Designing a nanobody against a Myxococcales oxidoreductase

The target is a nitroreductase family deazaflavin-dependent oxidoreductase from a Myxococcales bacterium, or possibly one domain of it: MALYFKPRGELLGRISRIHTWLYRKTRGRVGHGLIGLKILLLGSVGRKSGQLRVAPLPYFRVADYLVVIASNAAQAKHPAWYHNIRANPLVDVQLKGERFSARTRVLEGEERERAWRVVTTKEPRYAHYQELVERKIPVVALERVAT

The binder starts as this nanobody: QVQLQESGGGLVQAGGSLRLSCAASGGTDNIFRMAWFRQAPGKAREFAAGIFVFSGSTDYEDSVKGRFTISRDNAKNTMYLQMNSLKPEDTAVYYCAAFVRFKDGNIYSEEGYEYWGKGTQVTVSS

Structure prediction before any mutation:
């Protein structure tokens, strides 16, 4: 576990909050691109706590939908936002200057595997993340909700 | 720019009922959640009931569960709070609240909400 990563949870949390603030302040002009990845902001609600969480997440276009990956930087546990959307699939999405509500759908079976191949072809680091964890990394589709 | 206007408050005897309304106007298309908060004299404003606009899912503070029912008419952009079996401790100013955009906060606290009405007084006599 620690052999591959040096956990900096406190620092990562602070960086994430700064990233989110800059992204919102600039409508994504600052923060949409990070380490060769395209970033959106995903807002989710804690299932029992009611806590609103906003996380900057890499996203990928797969066919007609966007996906986000619950890699949690290759940590053993799923990220908090994943647990939130399992309990409440409605999320707030900011993609650059665009805001919309979406329903999350965890991809399964062949659909998940096709999306995973697209993601890992575009960004091989996700294949390496999968090698570092025993959990199968979830791939989550974002489906825009009509108002 | 969302604007919220409460109505339906008043004086009622213990055991009675009231129905509050909250009309929403302005940029209402993306309201994610609406809620009722209440503020008793000398106390902080507290969550009472909430509804997620897109799913219709509701939640309630424990002391009102089973007595209050929150609902929403999407066509009219109006949220309601049906308050039954009212008690003197329900006496408060009731505020309608909404948010469009997630920020730091909690759906059960003031900090989670961007837009507020001016409130309507509910007084429950013994």

The site spans the target's strands around Leu41, Val54 and Asp92, the loop at Ser49, and helical Arg24. The nanobody engages it mostly through CDR3, its third binding loop. Numbering is sequential along each chain. All structures and binding outcomes here are computer predictions, not measurements. Each round is compared with the baseline, the best design so far.

1. What do Ser55Asn in CDR2 and Arg101Gly in CDR3 do? Result: They are predicted to impair binding. Glycine removes a positive charge near the target's Arg24 and Arg99, but also gives up packing against Arg99 and a hydrogen bond to Gln94, which may matter more. Asn55 only grazes target Leu90, where serine packed, and the binder shifts. The starting design remains the baseline.

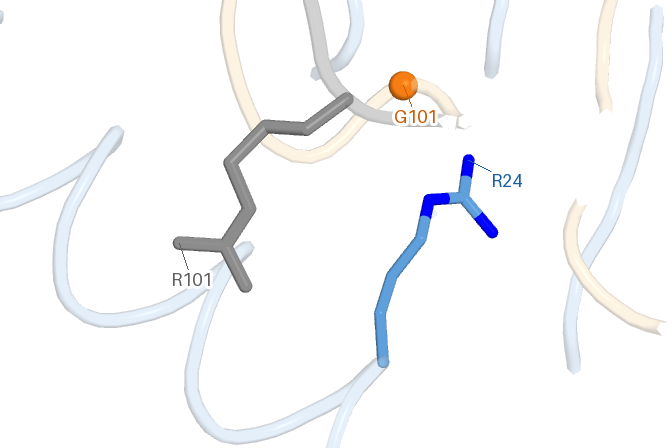
Arg101Gly near target Arg24, with the old binder laid onto the new pose, the old side chain gray, the new residue orange and the target blue. The close-ups each come from a single predicted structure, whose polar contacts are dashed; a bond that most other predictions lack is treated as absent in the text.

2. How about Phe52Met and Phe54Leu in CDR2, with Asp104Glu in CDR3? Result: This set is predicted to improve binding and becomes the baseline. Asp104 had no lasting contact, whereas the longer glutamate reaches the target's Arg53 and Val54 and hydrogen-bonds to the Val54 backbone. Met52 lets go of target Val45, and Leu54 of target Val145, while binder Asn30 gains a hydrogen bond to target Arg99. Glutamate's reach plausibly helps, though its effect is not isolated.

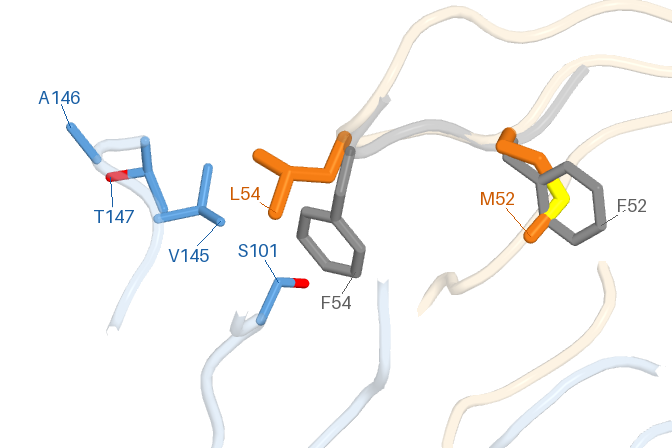
Phe54Leu and Phe52Met with target Ser101, Val145 and Thr147, the old binder laid onto the new pose.

3. What follows from Phe102Trp and Lys103Met in CDR3? Result: The pair is predicted to diminish binding sharply and is dropped. Phe102 lies against the target's Leu41, Val93 and their neighbours, while Lys103 hardly meets the target. Tryptophan may be too bulky here, but the variant has no reliable placement to inspect.

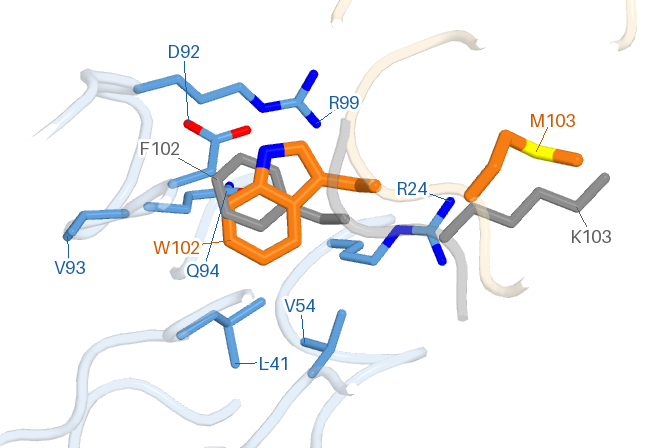
Phe102Trp and Lys103Met with target Arg24, Leu41, Val54 and Asp92.

4. Where do Leu54Asp in CDR2 and Glu104Phe and Ile107Val in CDR3 lead? Result: They are predicted to impair binding severely, so the baseline stands. There, Leu54 rests on target Ser101 and Thr147, and Ile107 pairs its backbone with target Gly50. The new contacts are uncertain, but phenylalanine cannot supply glutamate's side-chain hydrogen bond to target Val54, one possible cost.

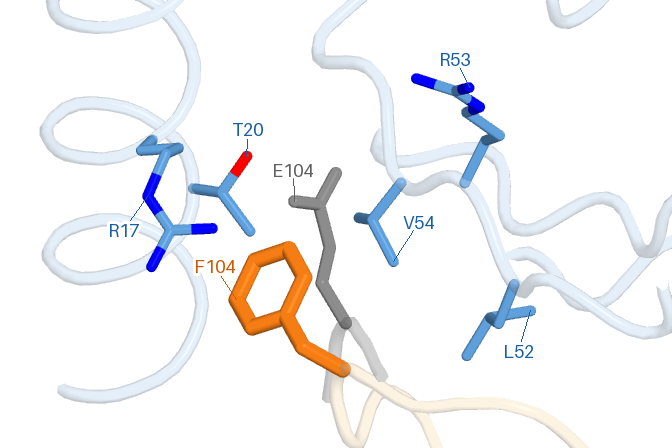
Glu104Phe with target Arg17, Arg53 and Val54.

5. What if Phe32Tyr in CDR1 joins Phe102Lys and Glu104Met? Result: The combination is predicted to diminish binding greatly and is discarded. No dependable complex emerges. Lysine would bring positive charge near the target's Arg24 and Arg99, and methionine lacks glutamate's hydrogen-bonding oxygens. Tyrosine adds a polar group to a ring that lay against target Val45 and Leu52. Any of these could contribute.

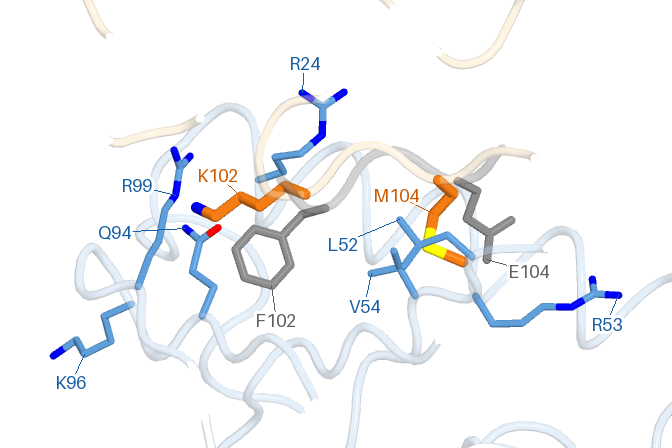
Phe102Lys and Glu104Met laid onto the earlier pose, with target Arg24, Val54 and Arg99.

6. What comes of Phe99Tyr and Phe102Leu in CDR3? Result: They are predicted to boost binding, and both are carried forward. Tyr99 keeps phenylalanine's contact with target Leu52. Leu102 covers less surface than the ring, settling against the target's Val54, Asp92 and Gln94, while its backbone hydrogen-bonds to Arg24. A smaller hydrophobic side chain may let the loop sit more comfortably.

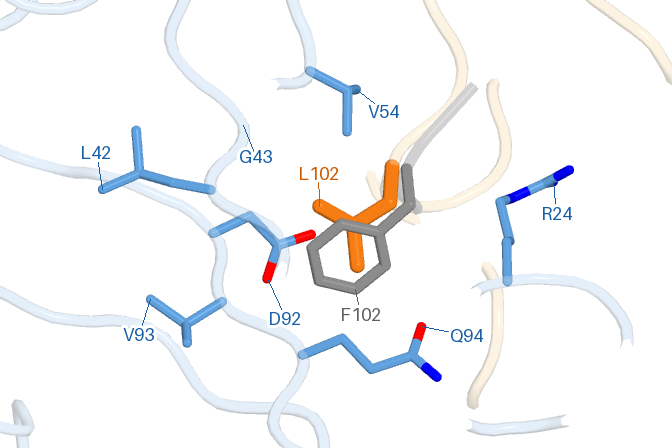
Phe102Leu with target Arg24, Val54, Asp92 and Gln94.

7. How do Phe32Gly, Met52Phe and Val100Ser, one in each CDR, fare? Result: Predicted binding is essentially unchanged, and the baseline stays. Gly32 gives up packing against the target's Val45, Leu52 and Asp92, while the restored Phe52 picks up Val45. Ser100, like valine, only brushes target Arg24. The changes may offset one another, or these contacts may matter little.

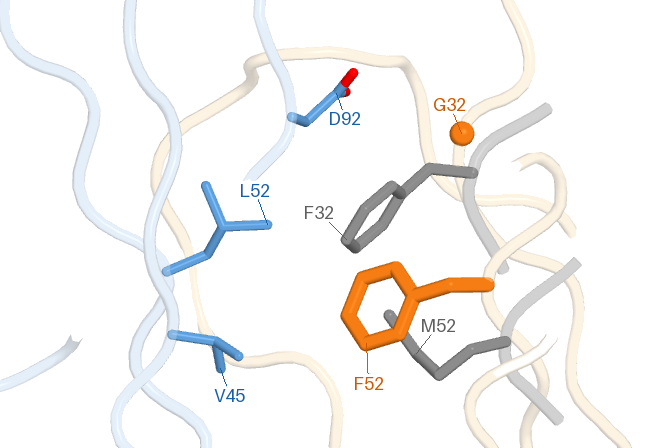
Phe32Gly and Met52Phe with target Val45, Leu52 and Asp92.

8. What happens with Val100Asp, Arg101Glu and Leu102Lys along CDR3? Result: These mutations are predicted to impair binding heavily, and none is kept. In the baseline, Arg101 forms a salt bridge with target Asp92, and Leu102 leans on target Val54. Glutamate could repel Asp92, and lysine's charge could be costly to bury, although the variant's position is too uncertain to tell.

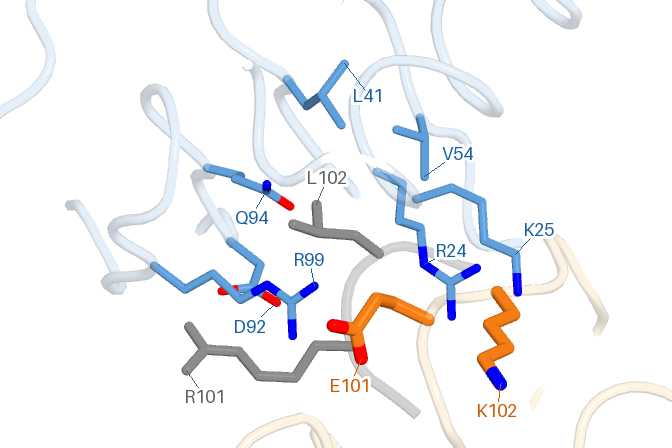
Arg101Glu and Leu102Lys laid onto the earlier pose, with target Arg24, Asp92 and Arg99.

9. And Ser55Phe in CDR2, with Gly105Tyr and Ile107Phe in CDR3? Result: The trio is predicted to diminish binding and is set aside. The nanobody docks differently. Serine scarcely reached target Leu90, but Phe55 occupies the patch around target Leu41, Val54 and Asp92 that CDR3 held. Tyr105 and Phe107 move toward target Pro89 and Leu90, abandoning the backbone pairing with Leu52 and Gly50. The new packing apparently does not make up for that.

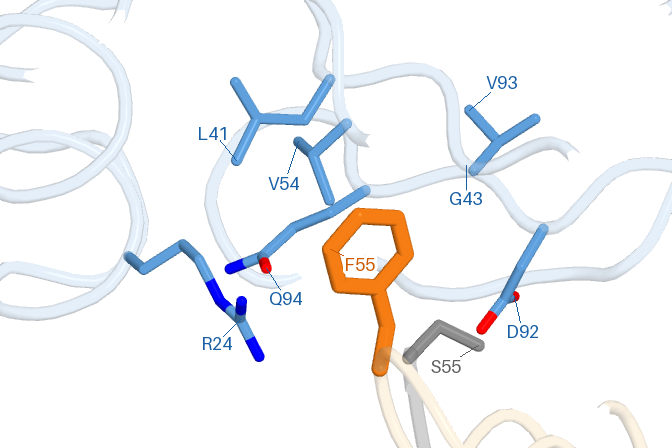
Ser55Phe with target Leu41, Val54 and Asp92, the old binder laid onto the new pose.

10. What is the effect of Leu54Pro in CDR2, with Tyr99Asp and Tyr108Phe in CDR3? Result: They are predicted to impair binding greatly, leaving the baseline in place. Pro54 trades target Thr147 for Ser101, Asp99 loses target Leu52, and Phe108 keeps tyrosine's packing on target Ser49 and Gly50. Binder Leu102 also loses its hydrogen bond to target Arg24. Proline's rigidity or aspartate's charge may unsettle the loops.

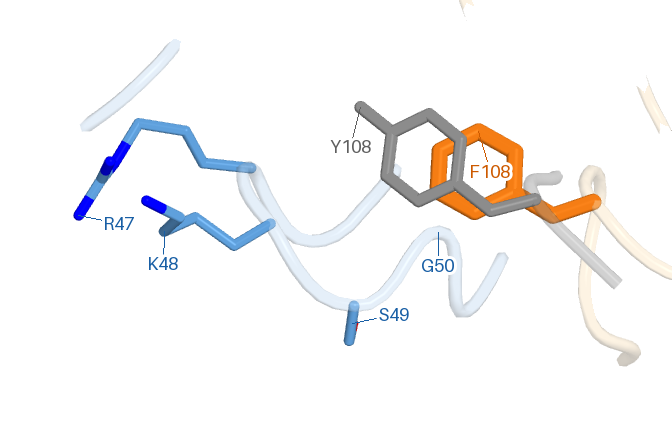
Tyr108Phe with target Arg47, Lys48, Ser49 and Gly50.

11. What about Ser57Tyr in CDR2, alongside Arg101Ser and Glu104Asp? Result: This variant is predicted to diminish binding and is not adopted. Tyr57 gains a contact with target Leu90, but Ser101 forfeits the salt bridge to target Asp92 and the packing on Arg99. Asp104 still hydrogen-bonds to target Val54, yet no longer packs against it or Arg53. The shorter CDR3 side chains probably cost more than the tyrosine adds.

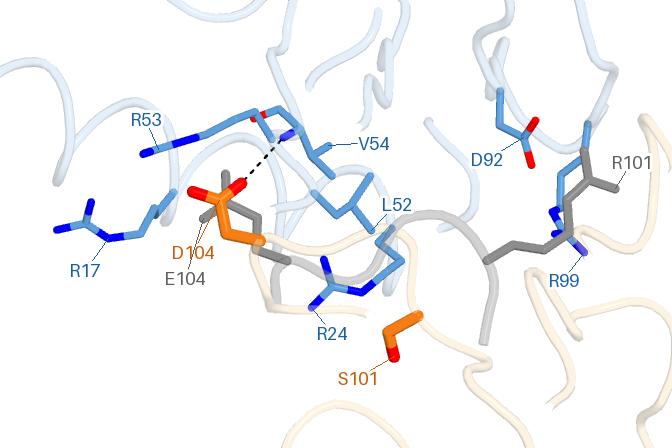
Glu104Asp and Arg101Ser with target Arg24, Arg53, Val54 and Asp92.

12. How does the binder respond to Thr58Asp in CDR2, plus Gly105Ile and Asn106Asp in CDR3? Result: The set is predicted to impair binding severely and is dropped. In the baseline, Thr58 has no stable contact, Gly105 hydrogen-bonds through its backbone to target Gln51 and Leu52, and Asn106 bonds to the backbone of target Ser49. Branched isoleucine may disrupt this close fit, though no trustworthy arrangement is available to show it.

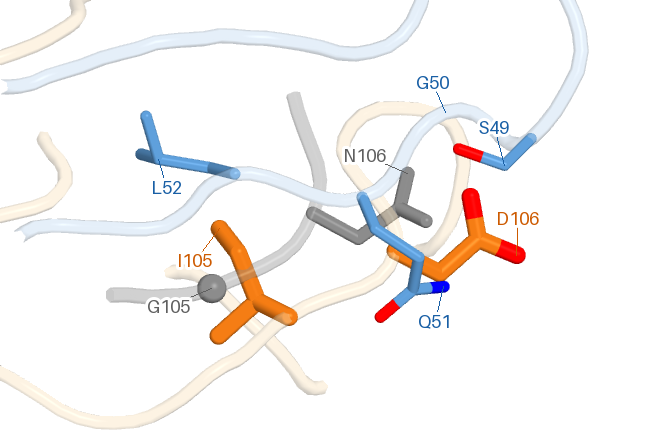
Gly105Ile and Asn106Asp with target Ser49, Gly50, Gln51 and Leu52.

13. What do Phe32Gly, Arg101Trp and Lys103Arg bring? Result: Together they are predicted to boost binding, giving a new baseline. Trp101 cannot keep arginine's salt bridge, but spreads across the target's Asp92, Val93, Gln94 and Arg99, adds a hydrogen bond to Gln94 and retains the backbone bond to Arg24. Gly32 sheds the phenyl ring's packing, and Arg103 stays marginal. Binder Asp29 and Leu54 also gain contacts with target Arg99. A broad, neutral ring plausibly suits this arginine-flanked surface, but the credit belongs to the set.

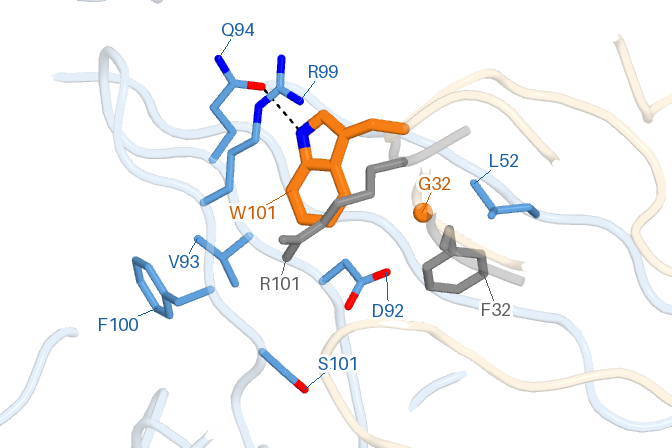
Arg101Trp and Phe32Gly with target Asp92, Val93, Gln94 and Arg99.

14. Where do Trp101Tyr and Leu102Val take the design? Result: They are predicted to diminish binding steeply, so the baseline holds. Both side chains shrink, and the binder can no longer be placed with confidence. Tyrosine may not cover tryptophan's footprint, and valine may fall short of the target's Leu41, Val54 and Asp92, which leucine reaches.

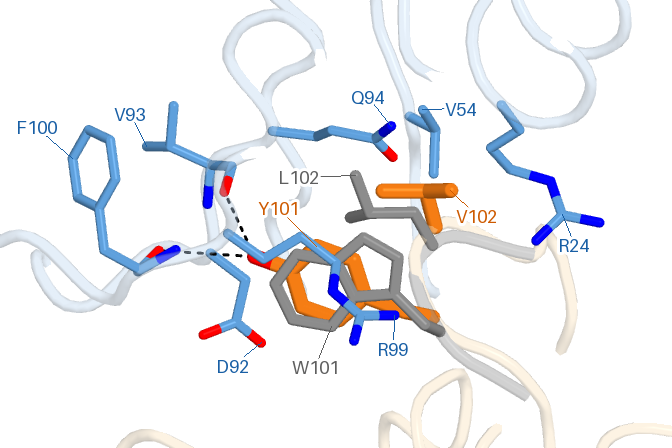
Trp101Tyr and Leu102Val with target Val54, Asp92, Gln94 and Arg99.

15. What if Asn30Asp in CDR1 accompanies Leu102Phe? Result: The pair is predicted to impair binding and is not retained. Residue 30 stays peripheral, skimming target Arg27 instead of Arg24 and Arg99. Phe102 touches more than leucine did, including target Val93 and Gln94, but binder Trp101 loses its packing on the first and its hydrogen bond to the second. The neighbouring rings seem to compete for one surface.

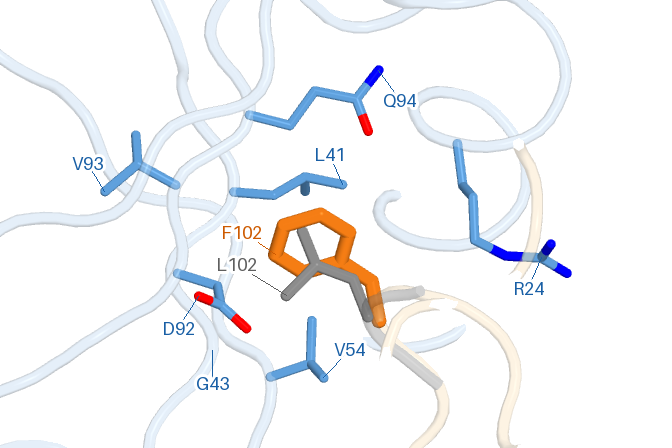
Leu102Phe with target Leu41, Val54, Val93 and Gln94.

The best design comes from round 13 and carries Phe32Gly, Phe52Met, Phe54Leu, Phe99Tyr, Arg101Trp, Phe102Leu, Lys103Arg and Asp104Glu. Together these are predicted to improve binding greatly over the start, with a confidently modelled interface.

Its sequence is: QVQLQESGGGLVQAGGSLRLSCAASGGTDNIGRMAWFRQAPGKAREFAAGIMVLSGSTDYEDSVKGRFTISRDNAKNTMYLQMNSLKPEDTAVYYCAAYVWLREGNIYSEEGYEYWGKGTQVTVSS

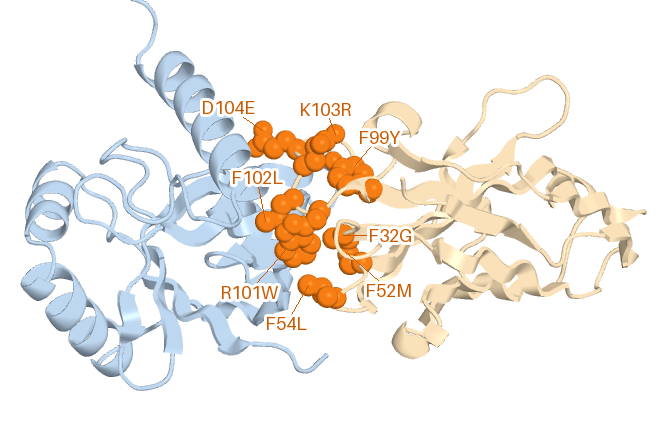
The final complex, with the target pale blue, the binder pale orange and side chains that differ from the start as orange spheres.

What, then, does this target want? The predictions favor an interface carried by CDR3. At binder position 101 they favor a broad aromatic side chain over target Asp92 to Gln94, and at 102 a medium-sized hydrophobic one, leucine, against target Leu41 and Val54. At 104, glutamate offers both reach and a hydrogen bond to target Val54. Binder Gly105, Asn106, Ile107 and Tyr108 follow the target's Arg47 to Leu52 stretch, bonding largely to its backbone, while binder Asp29 and Leu54 lend support at target Arg99.

The predictions disfavor sets that put lysine or tryptophan at binder position 102, a small or acidic residue at 101, a hydrophobic one at 104, or a bulky one at 105. Since every round combines mutations, these preferences are inferences, and any new contact should be weighed against those it displaces.